The binder covers a patch of 7,8-dihydroneopterin aldolase from Bacteroidales that is made up of a short helical stretch, neighbouring strands and a proline-containing loop. It is a 90-residue minibinder that meets this surface with two helices. All structures and outcomes here are computed, and none has been tested by experiment.

Target sequence: MDTAISLEKMRFYAYHGVSEQERTVGNDYEVTLKVSAPVQGAMEDDSLYHTINYAELYELVKQEMEIPSCLIEHVAGRIVKRLRQEYPRITAIALKVTKIHPPISGEVESASFELFCQSPFEEIS

Starting binder sequence: GPKTRLELLQEEAAELARSLVRMPKKLPKLHIYLKSLIKKYEDNKDSMSPAEKAKRLKMIKDLAEYIKTLTVMYKKTVVRYKEVLALIAQ

Binder helix 1 lies along the target's Gln21, Thr24 and Val25 and reaches the strand residues Arg11, Asp28 and Ile100. Helix 2 follows the target loop from His101 to Glu109. Each trial mutates the reference, meaning the best binder so far, and its mutations are carried forward only if it becomes the new reference.

## Trial 1: positions 56 and 73

Helix 2 receives asparagine in place of Arg56, which grazes target Glu20, and leucine in place of Met73, which rests on target Glu107 and Glu109. The modelled interaction gets weaker. Asn56 makes no lasting contact, Leu73 shifts to target His101, and binder Thr69 and Lys76 both lose Glu107. The shorter side chains may lack the reach to hold these acidic residues.

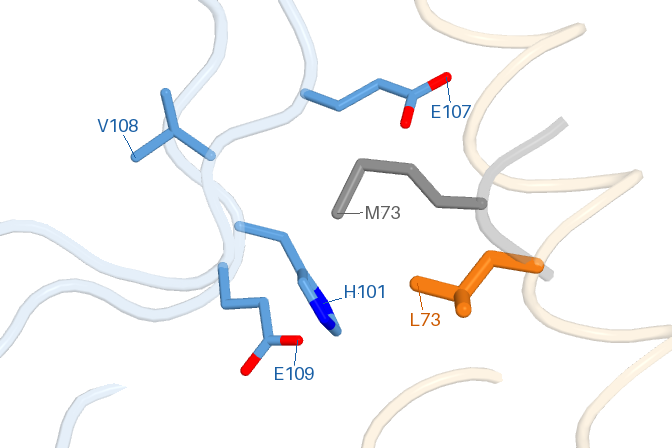
Leucine in place of Met73 near target His101, Glu107 and Glu109, with the old side chain gray, the new one orange and target residues blue. The close-ups each come from a single predicted structure, whose polar contacts are dashed; the discussion ignores those that don't recur across predictions.

## Trial 2: positions 30 and 56

Serine in place of Leu30, which packs against target Gln21 and Val25 from helix 1, accompanies asparagine in place of Arg56, at the edge of target Glu20. By the model, this design is less likely to bind. Ser30 only brushes Val25, and Asn56 again finds no partner. A small polar residue probably leaves the valine poorly covered, though either mutation could contribute.

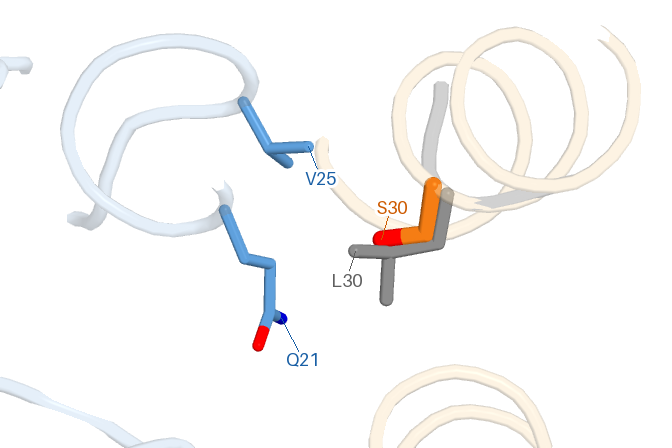
Serine in place of Leu30, with target Gln21 and Val25.

## Trial 3: positions 15 and 30

Helix 1 takes serine in place of Glu15, the salt-bridge partner of target Lys9, and phenylalanine in place of Leu30, over target Gln21 and Val25. The result is a weaker modelled interaction. Ser15 loses the bridge. Phe30 keeps the leucine's partners, but binder Lys26 loses its hydrogen bond to target Asn27, suggesting that the ring disturbs its neighbours.

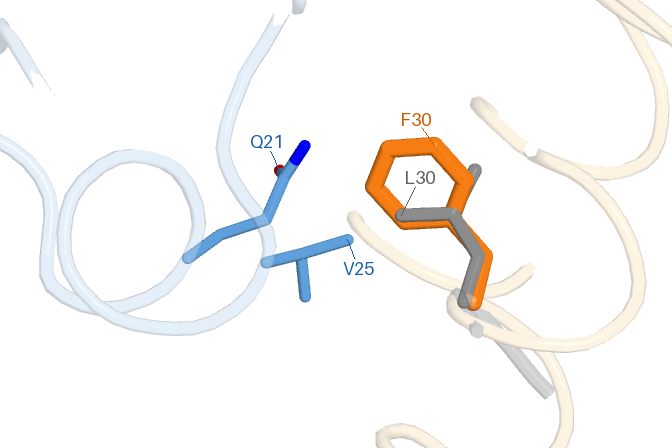
Phenylalanine in place of Leu30, beside target Gln21 and Val25.

## Trial 4: positions 30 and 66

This trial pairs alanine in place of Leu30, on target Gln21 and Val25, with phenylalanine in place of Tyr66. From helix 2, that tyrosine hydrogen-bonds to the target's His101 backbone and packs on Pro102 and Pro103. The design is far less likely to bind, by the model. Ala30 hardly reaches Val25, and Phe66, lacking the hydroxyl, keeps only Pro103. Loosening both helices at once may explain the size of the drop.

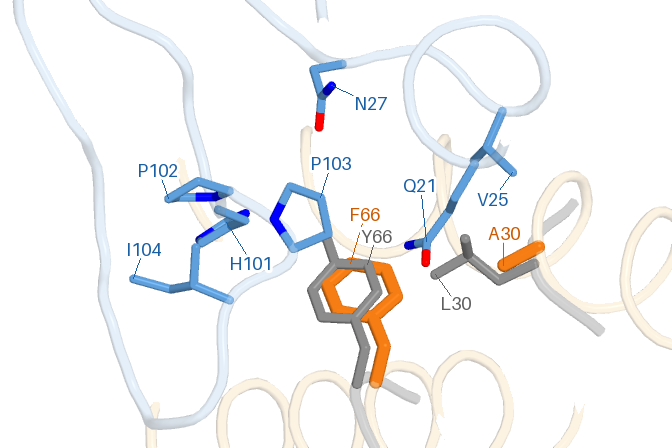
Alanine in place of Leu30 and phenylalanine in place of Tyr66, near target Gln21, Val25 and His101 to Pro103.

## Trial 5: positions 22 and 26

Helix 1 carries tyrosine in place of Arg22 and arginine in place of Lys26. Arg22 touches target Asp28 and Ile100 and pairs with Glu30, but lies near the like-charged Arg11; Lys26 hydrogen-bonds to target Asn27 and the His101 backbone. The modelled interaction is essentially unchanged. Tyr22 keeps the packing and hydrogen-bonds to Arg11 and Glu30, while Arg26 lies on Asn27 and bonds to the target's Gly26 backbone. One set of polar contacts seems to substitute for another.

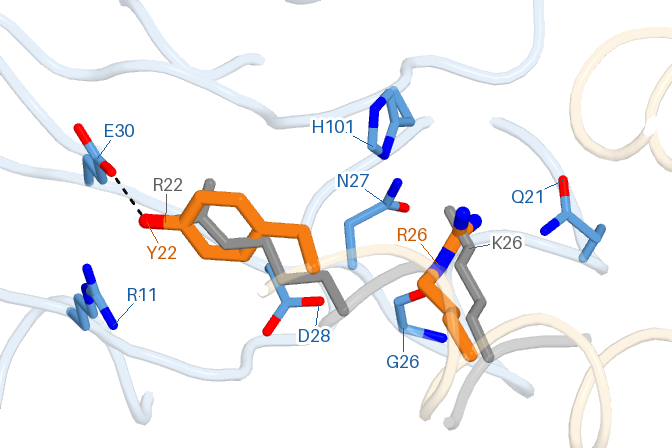
Tyrosine in place of Arg22 and arginine in place of Lys26, among target Arg11, Gly26, Asn27, Asp28 and Glu30.

## Trial 6: positions 30 and 33

The mutations are tyrosine in place of Leu30 and methionine in place of Tyr33, helix 1 neighbours that together cover target Gln21, Thr24 and Val25. The modelled interaction gets much weaker. Tyr30 retains Gln21 and Val25, but Met33 moves to target Glu20 and Gln21, abandoning Thr24 and Val25. Binder Lys26 again loses target Asn27. A ring appears better placed at position 33 than at 30.

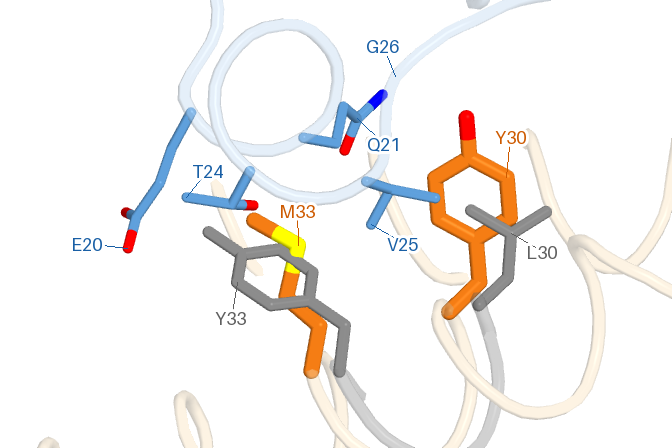
Tyrosine in place of Leu30 and methionine in place of Tyr33, against target Glu20, Gln21, Thr24 and Val25.

## Trial 7: positions 33 and 63

Phenylalanine in place of Tyr33, which covers target Gln21, Thr24 and Val25, comes with asparagine in place of Leu63, a helix 2 residue that skims Gln21. The modelled interaction gets stronger, and this design becomes the reference. Phe33 keeps the tyrosine's partners and adds target Glu20, while Asn63 settles against Gln21. An amide may suit that polar glutamine better than leucine does, but this trial cannot divide the credit.

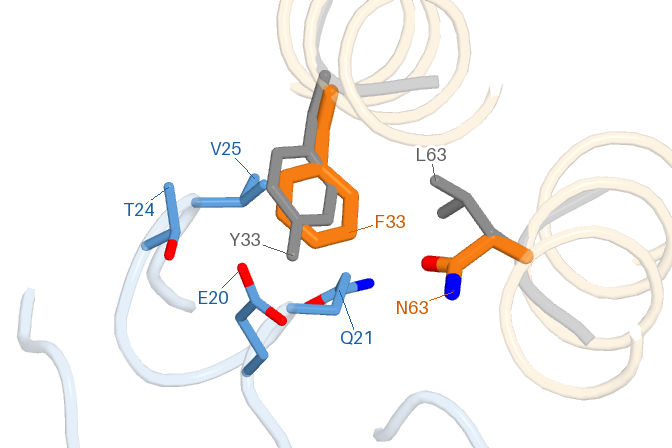
Phenylalanine in place of Tyr33 and asparagine in place of Leu63, facing target Glu20, Gln21, Thr24 and Val25.

## Trial 8: positions 15 and 22

Tryptophan in place of Glu15, which pairs with target Lys9, joins lysine in place of Arg22, which contacts target Asp28, Glu30 and Ile100. Binding becomes less likely, by the model. Trp15 merely grazes target Glu109, and Lys22 keeps only Asp28, now through a salt bridge. Binder Arg56 also loses a salt bridge with target Glu20, so the cost may be spread across the interface.

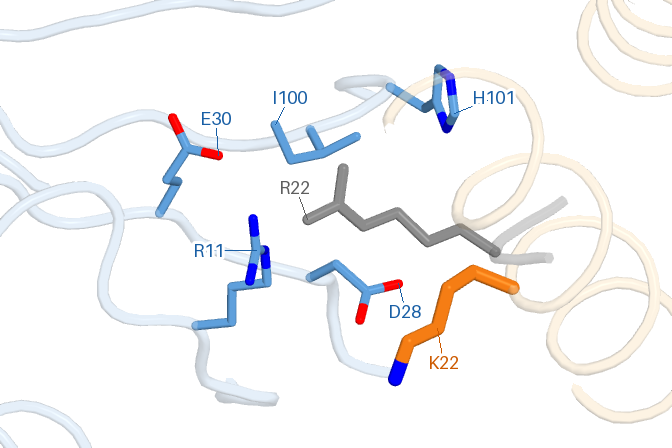
Lysine in place of Arg22, near target Arg11, Asp28, Glu30 and Ile100.

## Trial 9: positions 66 and 69

Helix 2 takes leucine in place of Tyr66, which contacts target His101 to Pro103, and alanine in place of Thr69, which leans on target Glu107. The modelled interaction weakens. Leu66 holds only Pro103, Ala69 scarcely meets target Gly106, and binder Asn63 slips off target Gln21. Together the smaller side chains probably cover too little of the loop.

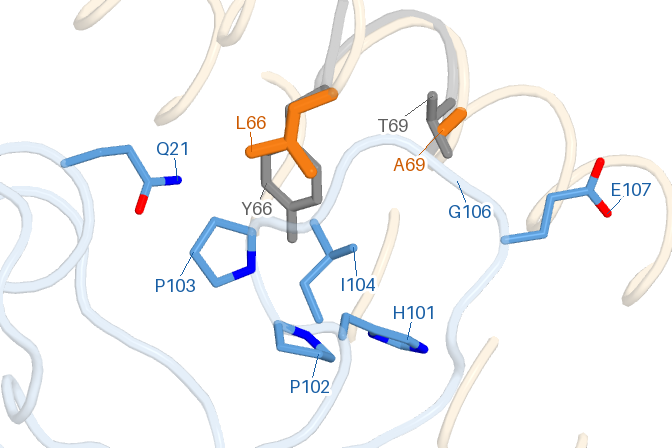
Leucine in place of Tyr66 and alanine in place of Thr69, along target His101 to Pro103, Gly106 and Glu107.

## Trial 10: positions 18 and 87

Here the binder has tryptophan in place of Arg18 and methionine in place of Leu87. Arg18, on helix 1, lies against target Arg11 and near Lys9, both positive like itself; Leu87 has no stable target contact. The design is more likely to bind, by the model, and becomes the reference. Trp18 spreads over target Arg11, Asp28 and Ile100, while Met87 stays off the interface. Although not tested alone, the tryptophan is the likelier cause, since it exchanges charge repulsion for a broad packing surface.

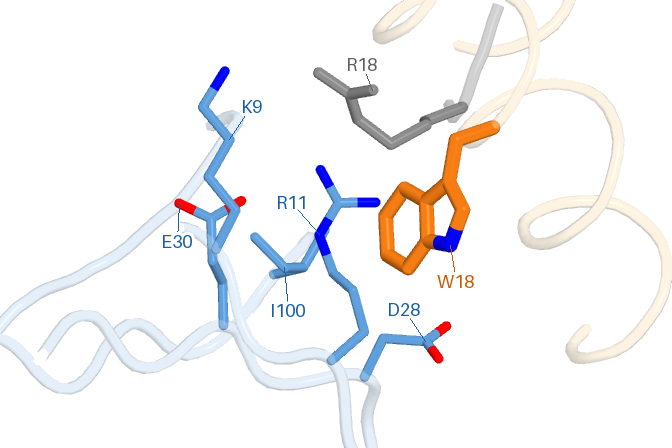
Tryptophan in place of Arg18, with target Lys9, Arg11, Asp28 and Ile100.

## Trial 11: positions 33 and 36

Helix 1 receives tyrosine in place of Phe33, which spans target Glu20, Gln21, Thr24 and Val25, and methionine in place of Ser36, which has no target partner. The modelled interaction holds level. Tyr33 preserves the packing and adds hydrogen bonds to Glu20 and the Gln21 backbone; Met36 engages nothing on the target. The new bonds may only repay the cost of displacing water.

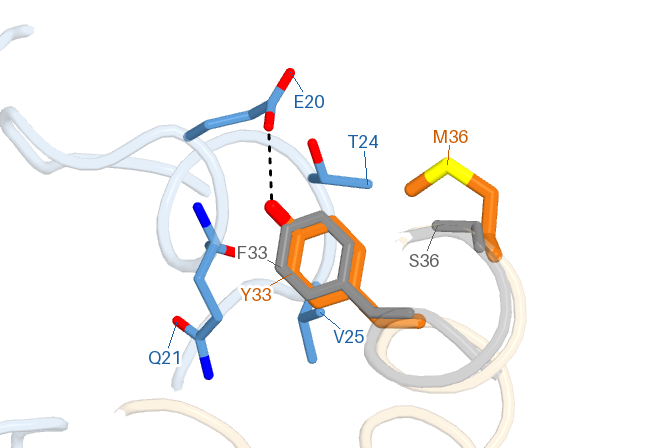
Tyrosine in place of Phe33 and methionine in place of Ser36, with target Glu20, Gln21, Thr24 and Val25.

## Trial 12: positions 25 and 33

Isoleucine in place of binder Lys25, which has no regular target contact, accompanies tyrosine in place of Phe33, on the target's helical stretch. By the model, binding is about as likely as before. Ile25 remains unengaged, and Tyr33 packs as phenylalanine does, this time without hydrogen bonds. The ring seems to matter more than the hydroxyl.

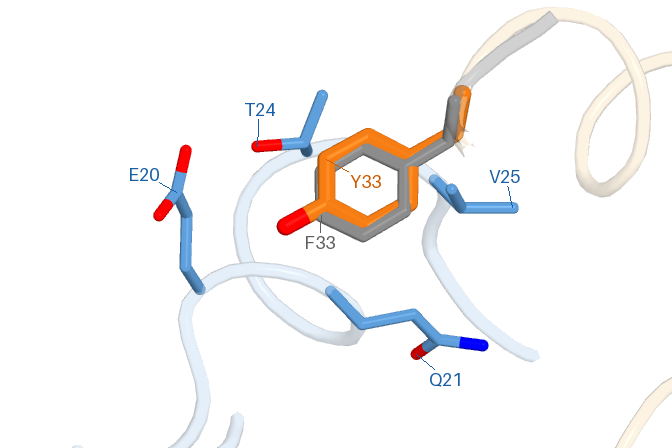
Tyrosine in place of Phe33, over target Glu20, Gln21, Thr24 and Val25.

## Trial 13: positions 66 and 73

Helix 2 carries tryptophan in place of Tyr66, on target His101 to Pro103, and asparagine in place of Met73, on target Glu107 and Glu109. The modelled interaction weakens sharply. Trp66 packs on the same stretch without the backbone hydrogen bond, while Asn73 leaves both glutamates and barely reaches His101. Binder Thr69 loses Glu107, as in trial 1, which suggests that methionine helps seat this end of the loop.

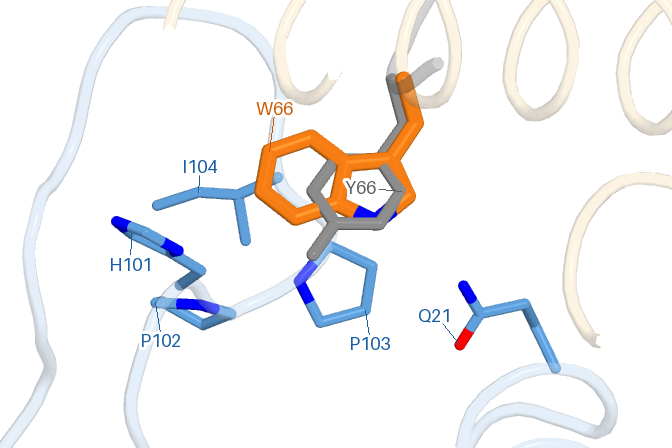
Tryptophan in place of Tyr66, against target His101, Pro102 and Pro103.

## Trial 14: positions 15 and 29

Helix 1 takes tryptophan in place of Glu15, the partner of target Lys9, and proline in place of Lys29, which touches target Val25. There is little change in the modelled interaction. Trp15 now packs on target Ile100, perhaps offsetting the lost salt bridge. Pro29 keeps Val25, although proline usually strains a helix.

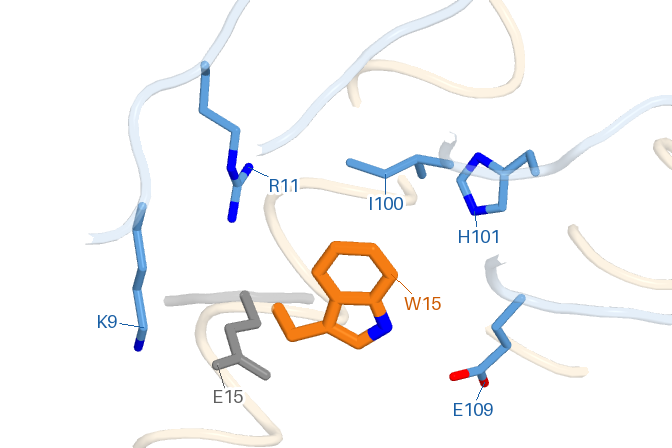
Tryptophan in place of Glu15, near target Lys9, Arg11 and Ile100.

## Trial 15: positions 8 and 33

Glutamine in place of Leu8, a helix 1 residue without target contacts, comes with tyrosine in place of Phe33, over target Glu20 to Val25. The design is about equally likely to bind, by the model. Gln8 stays clear, and Tyr33 keeps the packing while hydrogen-bonding to Glu20. Since restoring tyrosine repeatedly makes little difference, the gain in trial 7 may owe more to position 63.

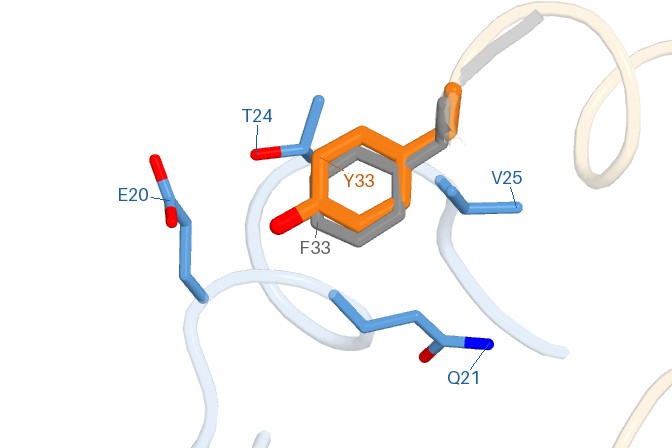
Tyrosine in place of Phe33, beside target Glu20, Gln21, Thr24 and Val25.

## Trial 16: positions 23 and 56

This trial combines glutamate in place of Met23, which packs on target His101 from helix 1, with lysine in place of Arg56, which pairs with target Glu20. A weaker modelled interaction follows. Glu23 keeps His101 and adds a hydrogen bond, but Lys56 loses the salt bridge despite retaining the charge. Arginine's longer reach may be needed, and partly burying a carboxylate could also be costly.

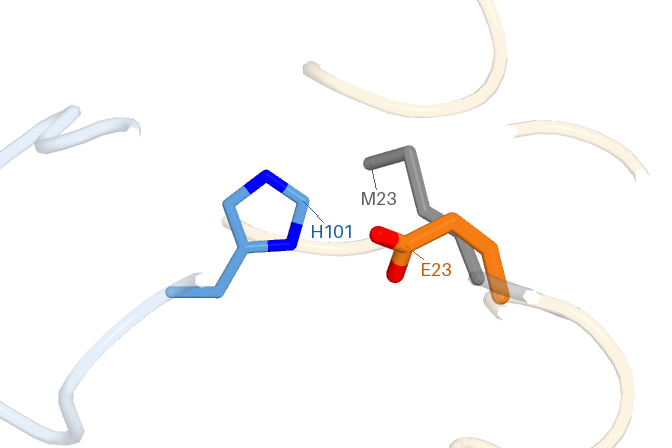
Glutamate in place of Met23, next to target His101.

## Trial 17: positions 23 and 26

Helix 1 receives tyrosine in place of Met23, on target His101, and glycine in place of Lys26, which rests on target Val25 and hydrogen-bonds to Asn27. By the model, binding is much less likely. Tyr23 packs on His101 and hydrogen-bonds to it, but Gly26 of the binder loses the lysine's contacts. Glycine also destabilizes helices, so it plausibly bears much of the cost.

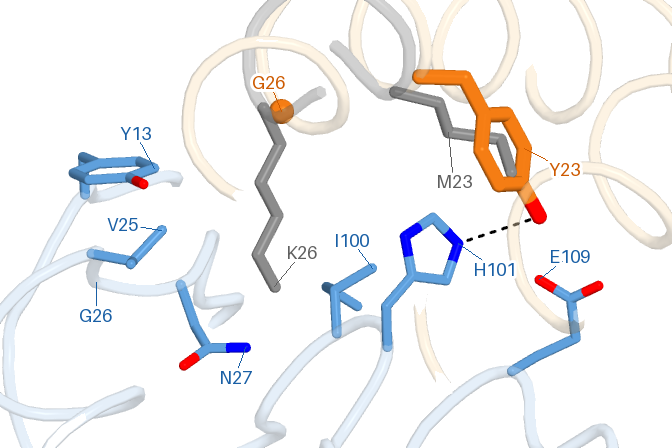
Tyrosine in place of Met23 and glycine in place of Lys26, near target Val25, Asn27 and His101.

## Trial 18: positions 63 and 66

Helix 2 has serine in place of Asn63, now only lightly touching target Gln21, and threonine in place of Tyr66, on target His101 to Pro103. The modelled interaction stays much the same. Ser63 also grazes Gln21, and Thr66 packs on Gln21 and Pro103. Binder Lys26 picks up a hydrogen bond to the His101 backbone, possibly compensating for the tyrosine's.

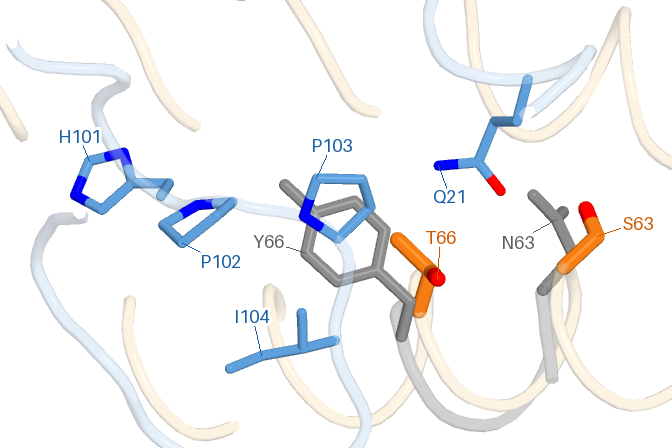
Serine in place of Asn63 and threonine in place of Tyr66, with target Gln21 and His101 to Pro103.

## Trial 19: positions 22 and 66

Leucine in place of Arg22, now salt-bridged to target Asp28, joins isoleucine in place of Tyr66, on target His101 to Pro103. Binding is neither more nor less likely, by the model. Leu22 packs on target Asp28 and Ile100, and Ile66 on target Pro103 and Ile104. New hydrogen bonds from binder Ser19 to His101 and from Thr69 to the target's Ser105 backbone may balance the lost polar contacts, which include binder Glu15's bridge to target Lys9.

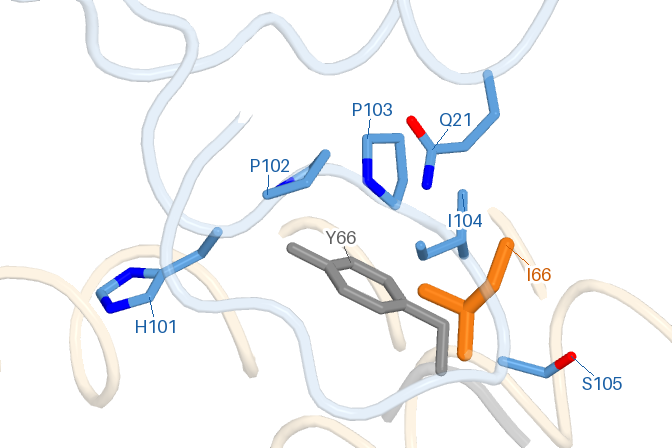
Isoleucine in place of Tyr66, along target His101 to Ser105.

## The resulting design

The best design is that of trial 10, with tryptophan in place of Arg18, phenylalanine in place of Tyr33, asparagine in place of Leu63 and methionine in place of Leu87. Its interface is confidently predicted, and it is far more likely to bind than the starting design, by the model.

Final binder sequence: GPKTRLELLQEEAAELAWSLVRMPKKLPKLHIFLKSLIKKYEDNKDSMSPAEKAKRLKMIKDNAEYIKTLTVMYKKTVVRYKEVLAMIAQ

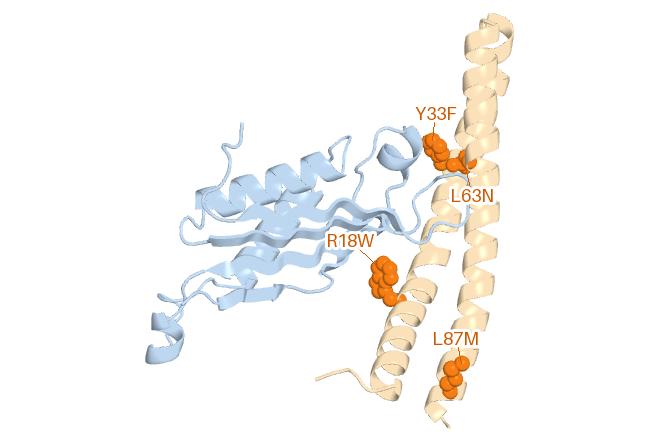
The whole final complex, with the target pale blue, the binder pale orange and side chains that differ from the start as orange spheres.

## What the target asks of a binder

Because mutations come in pairs, preferences at single positions are inferences. On binder helix 1, the predictions favor tryptophan at 18, across target Arg11, Asp28 and Ile100, and methionine at 23, against target His101. Position 26 suits lysine or arginine, reaching target Asn27. The target's Gln21 and Val25 are best covered by leucine at 30 and either phenylalanine or tyrosine at 33. Positions 15 and 22 are more accommodating.

On helix 2, the predictions favor arginine at 56 for target Glu20 and a small polar residue at 63 beside target Gln21. Thr69, Met73 and Lys76 of the binder hold the loop around target Glu107. Tyrosine suits position 66, against target Pro103, though threonine and isoleucine are tolerated where other hydrogen bonds form to the loop.

The predictions argue against a positive charge at 18, glycine at 26, small or aromatic residues at 30, loss of the ring at 33, and shorter side chains at 56 or 73. Extra hydrogen bonds from 23 or 33 bring no evident gain, and the modelled interface responds best to closer packing and relief of like-charge repulsion.